User: The target is plasmid partition protein A.

Target sequence: MKIPTIRSIAKAALAKLPKLTRASVDYAVNEMEESGYQFDKRAAGSSVKYAMSIQNIIDIYHHRGVPKYRDRHSDAYTLFVGNLKGGVSKTVSTVSLAHALRAHPHLLFEDLRILVIDLDPQSSATMFLNHERSVGLVEATAAQAMLQNVSRDELVNEFIVPSIIPGVDVLPASIDDAFIASSWDQLCAEHLPQTERSRRVV

Starting minibinder: GKAEIVFMPYFDRKEAISLVLIISRLLFSLNGVDPDTITSERREEDDDYLTIRLIAKDSNGKKVEMTAKIPNDENDNIVRFSMKRL

Here is the predicted structure of the unmutated complex.
């Protein structure tokens, strides 16, 4: 299975993106290059043409002062959860949505940070997003984080790993978690404090 | 500061509730809130959503509320989480 690649974009196409015009793009690119910024380019015969990466475009938005999601909402991830009973179709939908949130033309300016939580013991989303972590034994998984009551620092530094999609991170799954997946109701009862439940106000 | 999160489960209602409870612990941890301080859970339902509210405490002892809305529309698998300080 192939993971969608991030595509480069011609400079002229940037004017079709939200909050940008041809004039504003030209102005920003000139100012950034004058200050030493280097955009991605490719050879085109005897000349060189812009082949803007997603990061180049995000940097243009930053230069222009366009507020991103995290400027309005402090320290937020946007989360996606892999299916507990994974199928290829639902895994592909989860991965494709994570990619779209990072690379969709109408969302580029948001510079969203995405966390995919893979709870499928077949590690289908982990296989797509960080293949190295889908093979062999993986000890720091989503299910283990829940069982061990992992602190924020441990979760961020020891459990969450990057993916092949910039700005998308993964909390991976492992086949060793299969027994955990079959017992989610029991695990919730064991690892959450006793709570007084109120289902409806009478 | 709150986080809004798009969640795409493949679940019936019972599994969605269990997943909300599980993911809420991770979301509290990601936001620096100790999930072992969860002291109450309330469930409310209207025509559009089943709403689950959890109360925990931040590092200063102030109450933090997590709200998760599970849509009643069986074709909608997006659960929206939000968090606010009380």
């Amino acid at each position: 299975m192939k993971i969608p690649t991030i595509r480069s974009i011609a400079k002229a196409a940037l004017a079709k993106l939200p909050k940008l015009t041809r004039a504003s793009v030209d102005y920003a690119v000139n100012e950034m290059e004058e200050s030493g910024y280097q955009f991605d380019k490719r050879a085109a015969g005897s000349s060189v043409k812009y082949a803007m990466s997603i990061q180049n475009i995000i940097d243009i938005y930053h230069h222009r002062g366009v507020p991103k999601y995290r400027d309005r909402h402090s320290d937020a991830y946007t989360l996606f959860v892999g299916n507990l009973k994974g199928g290829v179709s639902k895994t592909v939908s989860t991965v494709s949505l994570a990619h779209a949130l990072r690379a969709h033309p109408h969302l580029l300016f948001e510079d969203l940070r995405i966390l995919v939580i893979d709870l499928d013991p077949q590690s289908s989303a982990t296989m797509f997003l960080n293949h190295e972590r889908s093979v062999g034994l993986v000890e720091a998984t989503a299910a283990q984080a829940m069982l061990q009551n992992v602190s924020r620092d441990e979760l961020v530094n020891e459990f969450i790993v990057p993916s092949i999609i910039p700005g998308v991170d993964v909390l991976p799954a492992s086949i060793d978690d299969a027994f955990i997946a079959s017992s989610w109701d029991q695990l919730c009862a064991e690892h959450l404090p006793q709570t007084e439940r109120s289902r409806r106000v009478v | 500061g709150k986080a809004e999160i798009v969640f795409m489960p493949y679940f019936d209602r019972k599994e969605a509730i269990s997943l909300v409870l599980i993911i809420s612990r991770l979301l509290f941890s990601l936001n620096g809130v100790d999930p072992d301080t969860i002291t109450s859970e309330r469930r409310e339902e209207d025509d559009d959503y089943l709403t689950i509210r959890l109360i925990a405490k931040d590092s200063n002892g102030k109450k933090v509320e997590m709200t998760a809305k599970i849509p009643n529309d069986e074709n909608d698998n997006i659960v929206r989480f939000s968090m606010k300080r009380l």

None of these binders has been made or tested; all structures and binding effects are predictions.

The first trial is L26M, in the binder's first helix. How does its affinity compare with that of the starting design, our template?

Advisor: Leu26 has no assignable contacts, because the template has no reliable placement on the target. The variant is predicted to fall short of it. Its placement is just as uncertain, so contacts cannot explain the loss.

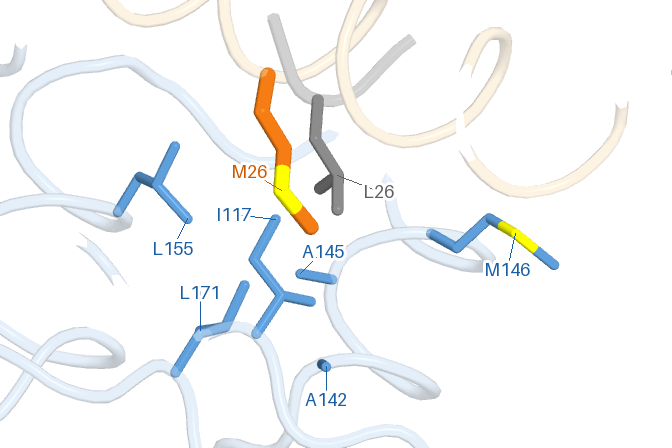
L26M with target Ile117, Met146, Leu155 and Leu171; the old side chain is gray, the new one orange and the target's residues blue. Throughout, dashed lines are the polar contacts of just the one model drawn; the text counts only contacts that most of the models share.

User: Is binding worse or better with L26A, at that same unplaced leucine?

Advisor: Worse, as predicted. The binder still finds no definite position, and the structural cause remains unclear.

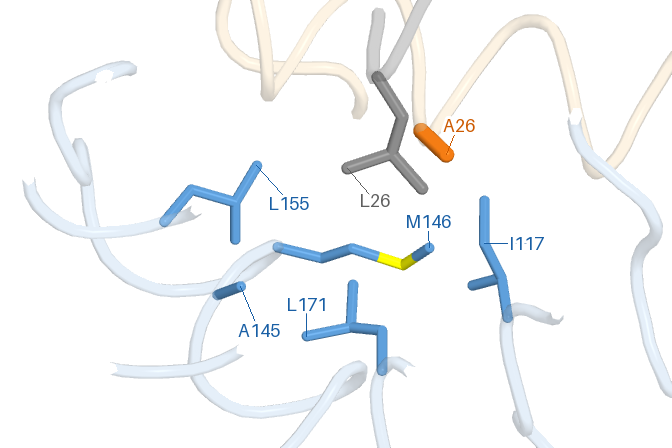
L26A with target Ile117, Met146, Leu155 and Leu171.

User: Glu4, in the binder's first strand, also lacks defined contacts. Does E4Y enhance binding?

Advisor: Yes, predicted binding is greatly enhanced. The binder now adopts a definite pose, with Tyr4 against target Ala76. Exchanging a charge for an aromatic ring probably helps this strand settle beside the target's hydrophobic strand. E4Y joins the template.

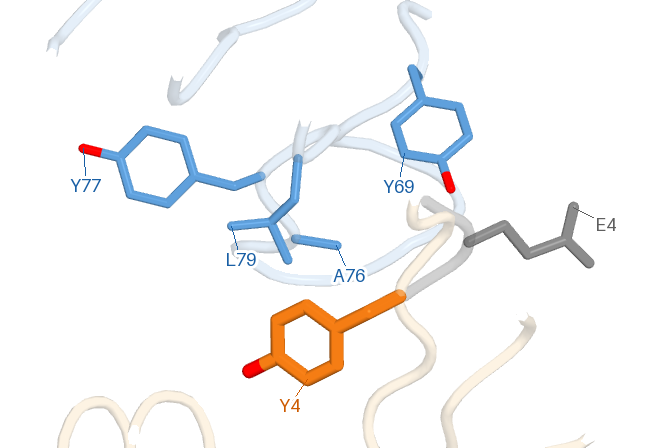
E4Y with target Tyr69, Ala76, Tyr77 and Leu79.

User: I'm deciding whether to order F7L, further along that strand. Does it bind better or worse?

Advisor: Phe7 rests against target Thr78, Phe80 and Leu101, and its backbone hydrogen-bonds with those of Leu79 and Val81. With leucine, predicted binding drops. The binder shifts, and Leu7 pairs with the backbone of target Ile117 instead. The broad ring may be what keeps the strands aligned.

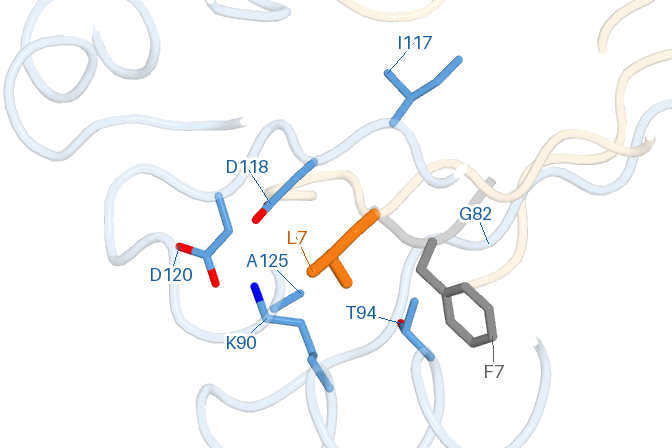
F7L with target Lys90, Thr94 and Ile117, the old binder superimposed on the new pose.

User: Would ordering Y4I, which replaces the tyrosine lying on target Ala76, give me a better binder?

Advisor: No, a worse one is expected. Ile4 meets target Leu115 and Ile117 in a shifted pose, and binder Phe7 loses its backbone bond to target Leu79. Hydrophobicity alone seems insufficient here.

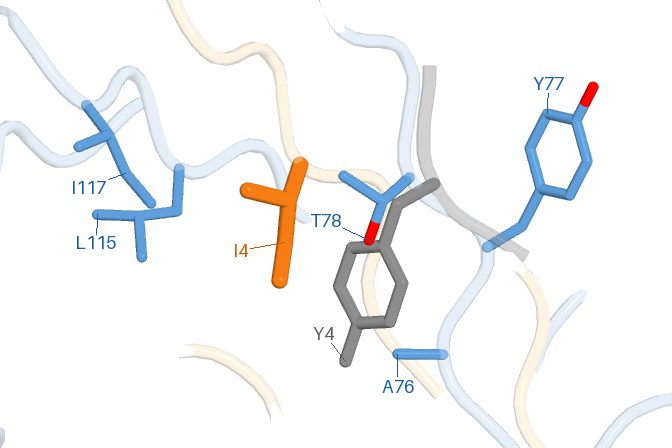
Y4I with target Ala76, Leu115 and Ile117, the old binder superimposed on the new pose.

User: Ser29, in the binder's helix, hydrogen-bonds to the backbone of target Val150. Is S29W beneficial, detrimental or neutral?

Advisor: Strongly detrimental in the prediction. The binder no longer has a dependable pose. Tryptophan removes the hydroxyl and is probably too bulky to sit so near the target backbone.

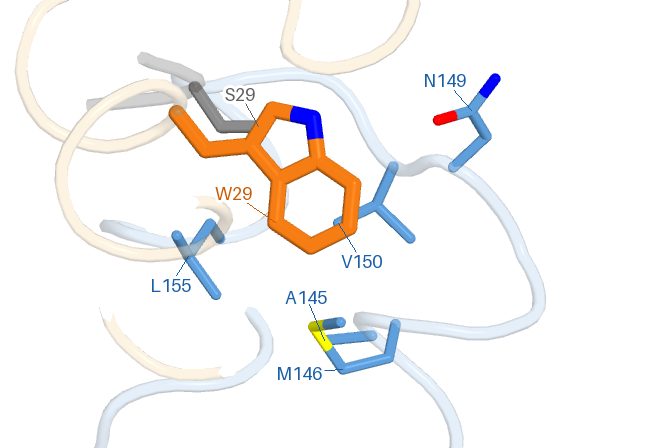
S29W with target Asn149, Val150 and Leu155.

User: Binder loop residue Asp36 touches and hydrogen-bonds to target Asn149. How does D36N compare with the template?

Advisor: Its computed affinity falls short. Asn36 only grazes target Asn149 and Pro193, and binder Arg25 loses its bonds to the backbone of target Met146 and Gln148. A salt bridge appears between binder Glu41 and target Arg197 but does not compensate. The carboxylate is likely the better hydrogen-bond acceptor for Asn149.

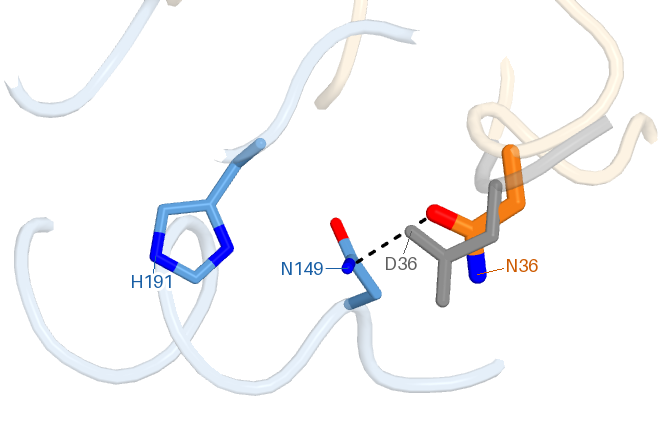
D36N with target Asn149 and His191.

User: In the current template, binder Leu26 nestles against target Leu155 and Leu171. Is binding worse or better with L26V?

Advisor: Much worse, by prediction. Val26 keeps target Leu171 but trades Leu155 for Met146, while binder Ile5 and Phe7 lose their backbone bonds to target Leu79. Valine is shorter and less suited to helices, and its altered packing may disturb the strand pairing.

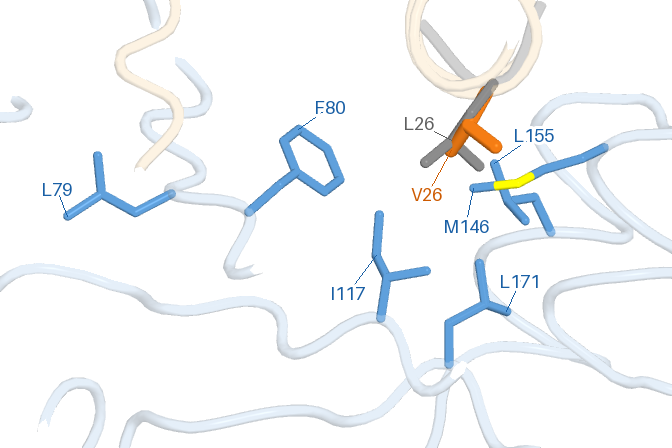
L26V with target Leu79, Met146, Leu155 and Leu171.

User: Ile22, in the same helix, contacts target Met146, Trp184 and Cys188. Does I22L enhance binding?

Advisor: Yes, modelled binding is greatly enhanced. Leu22 has the same three partners. Binder Arg25 moves from target Leu192 to His191, while binder Leu19 loses target Val81 and binder Glu41 loses its bond to target Thr195. These contacts do not readily explain the gain, though leucine may fit the hydrophobic patch better and favors helices. The template now carries E4Y/I22L.

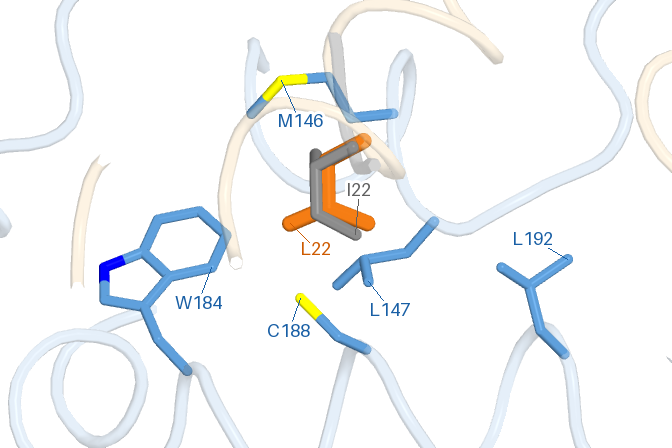
I22L with target Met146, Trp184 and Cys188.

User: I'm considering ordering A3N, in the first strand. Does it bind better or worse than the template?

Advisor: Ala3 touches target His73, and its backbone hydrogen-bonds to target Tyr69. Predicted binding drops with the replacement. The binder moves, leaving Asn3 with only glancing contacts, and binder Ile5 unpairs from target Leu79. A larger, polar side chain may not fit where the methyl group sits.

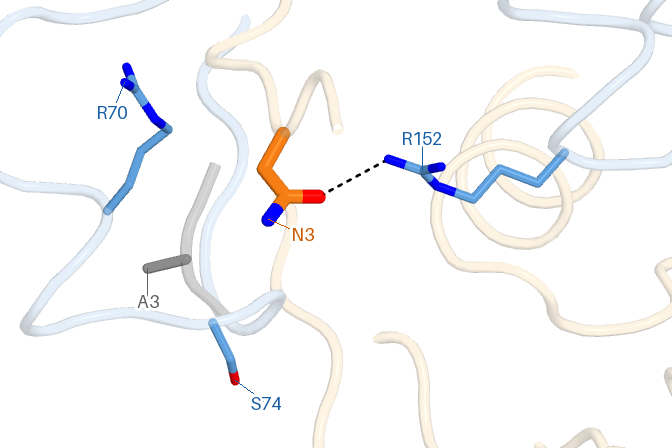
A3N with target Arg70, Ser74 and Arg152, the old binder superimposed on the new pose.

User: Binder Phe7 still lies against target Thr78, Phe80 and Leu101 and pairs with Leu79 and Val81. Would F7L give me a better binder on this template?

Advisor: No, it is again predicted to be worse. In a displaced pose, Leu7 touches target Lys90 and Asp118 and pairs with Ile117 and Leu119. This supports the idea that the ring positions the strand.

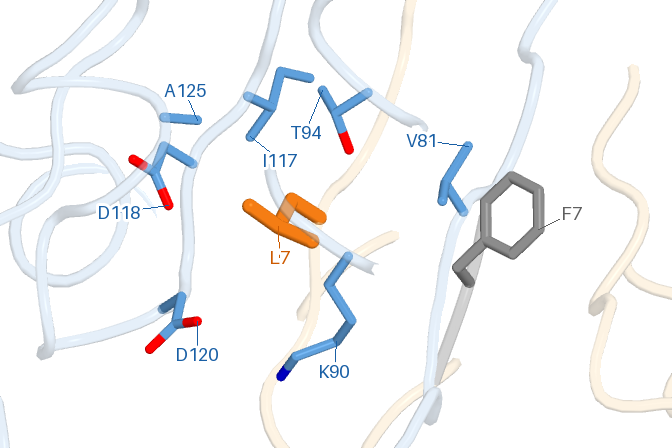
F7L with target Lys90, Ile117 and Asp118, the old binder superimposed on the new pose.

User: Leu19, in the binder's helix, just brushes target Leu119 and Trp184. Choose a label for L19W: beneficial, detrimental or neutral.

Advisor: Detrimental, by a wide predicted margin. Trp19 does press against both residues, but the pose changes and binder Lys2 and Ala3 lose their hold on target Ser74, Tyr69 and His73. The added bulk probably levers the binder out of position.

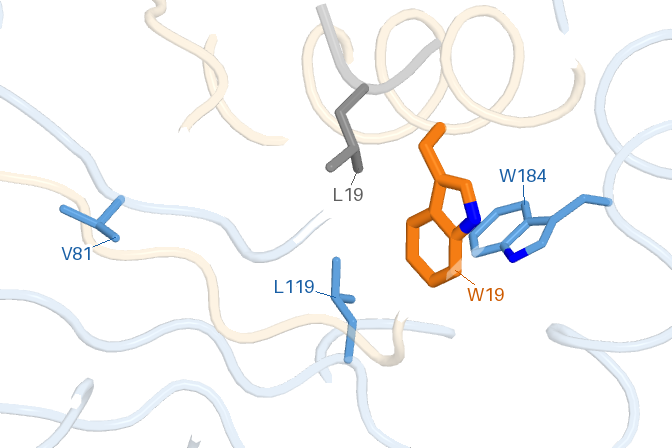
L19W with target Val81, Leu119 and Trp184.

User: Asn77, in a binder loop, makes no consistent target contact. How does N77K compare with the template?

Advisor: It falls far short in predicted affinity. Lys77 makes no lasting contact either, yet the binder shifts and its Lys2 and Ala3 lose their contacts. Nothing local explains this; an effect on loop shape or overall charge is possible.

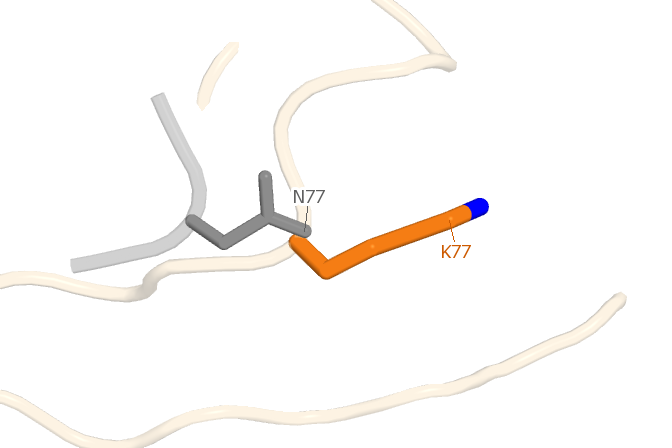
N77K, with no target residue near enough to be drawn.

User: Is binding worse or better with F7D, which removes the ring lying on target Thr78, Phe80 and Leu101?

Advisor: Far worse, as modelled. Asp7 only skims target Phe80, Val81 and Leu97, and this position's backbone bonds to target Leu79 and Val81 disappear. A short, charged side chain is probably costly to bury on this nonpolar surface.

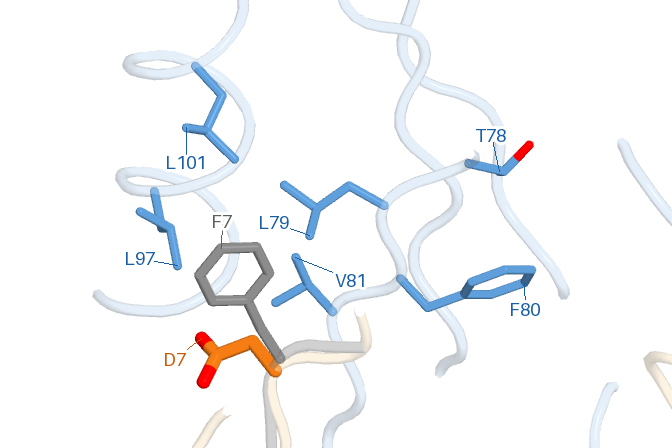
F7D with target Thr78, Phe80, Val81, Leu97 and Leu101.

User: Binder Tyr4 still rests on target Ala76. Does Y4V enhance binding?

Advisor: No, predicted binding is greatly diminished. Like isoleucine, Val4 ends up against target Leu115 and Ile117 as the binder shifts, and binder Ile5 leaves target Tyr69. Both replacements normally suit strands, which suggests that tyrosine's size or shape matters more.

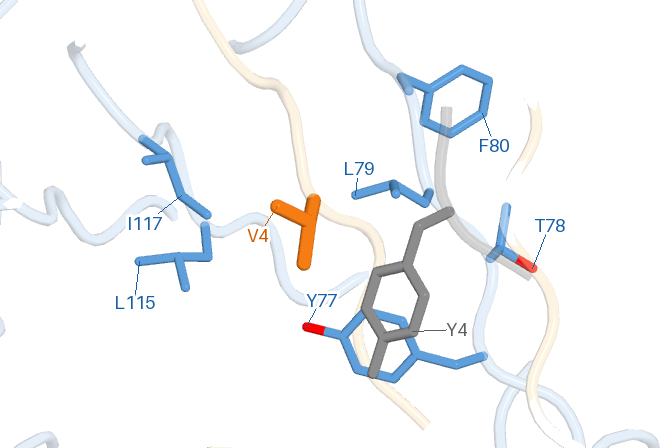
Y4V with target Tyr77, Leu115 and Ile117, the old binder superimposed on the new pose.

User: I'm weighing an order for L19F, at the leucine that lightly touches target Leu119 and Trp184. Does it bind better or worse?

Advisor: Worse; computed binding drops. Phe19 leans on target Trp184, but the binder moves, bringing its Glu15 near the like charge of target Asp185 and breaking contacts at its Lys2 and Ala3. As with tryptophan, the ring seems too large for the existing pose.

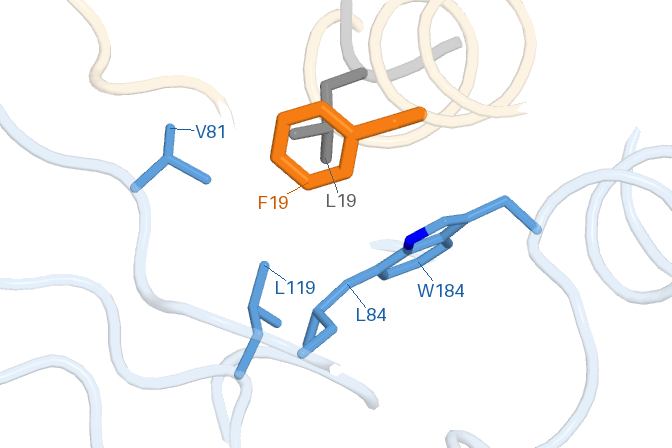
L19F with target Val81, Leu84, Leu119 and Trp184.

User: Leu30, in the binder's helix, contacts target Leu155, and its backbone hydrogen-bonds to target Arg152. Would ordering L30S give me a better binder?

Advisor: No, a much worse one is predicted. Ser30 scarcely reaches target Val150, Arg152 and Leu155, and the hydrogen bond is gone. Serine is likely too small and polar to cover Leu155.

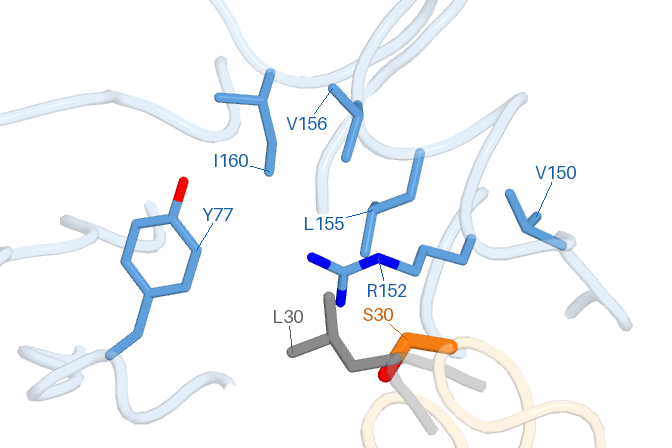
L30S with target Val150, Arg152 and Leu155.

User: Which design is best overall?

Advisor: The E4Y/I22L variant, which has a confidently modelled interface and is predicted to bind far better than the start.

Final sequence: GKAYIVFMPYFDRKEAISLVLLISRLLFSLNGVDPDTITSERREEDDDYLTIRLIAKDSNGKKVEMTAKIPNDENDNIVRFSMKRL

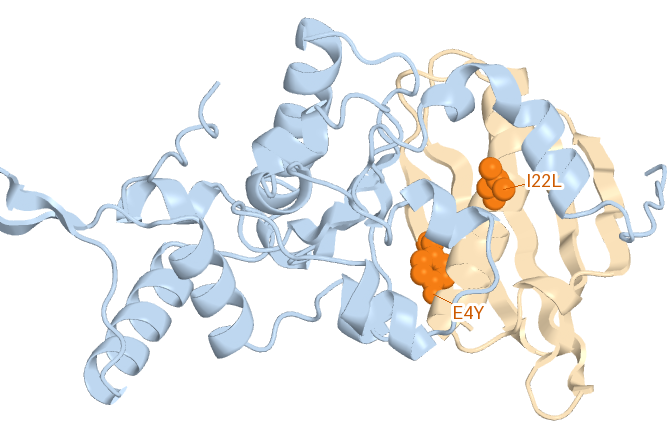
The final complex, with the target pale blue, the binder pale orange and the E4Y/I22L side chains as orange spheres.

User: What does this target want from a binder?

Advisor: The predictions favor a binder strand whose Ile5 and Phe7 pair with the target backbone at Leu79 and Val81. Along it, they prefer a small alanine at position 3, tyrosine at 4 against target Ala76, and phenylalanine at 7 against target Thr78, Phe80 and Leu101.

On the binder's helix, they favor leucines: at 22 against target Met146, Trp184 and Cys188, at 26 against target Ile117, Leu155 and Leu171, and at 30 against target Leu155. Binder Arg25, the small Ser29 and the acidic Asp36 supply hydrogen bonds to the target stretch from Met146 to Val150. Binder Thr39 and Glu41 add backbone pairing at target Glu196 and Ser198, though no trial replaces them.

The predictions argue against bulky rings at binder positions 19 and 29, isoleucine or valine at 4, leucine or aspartate at 7, smaller side chains at 26 and 30, and lysine at 77, even though it lies outside the interface. They favor side chains that let the strand and helix stay seated together over extra contacts that displace either.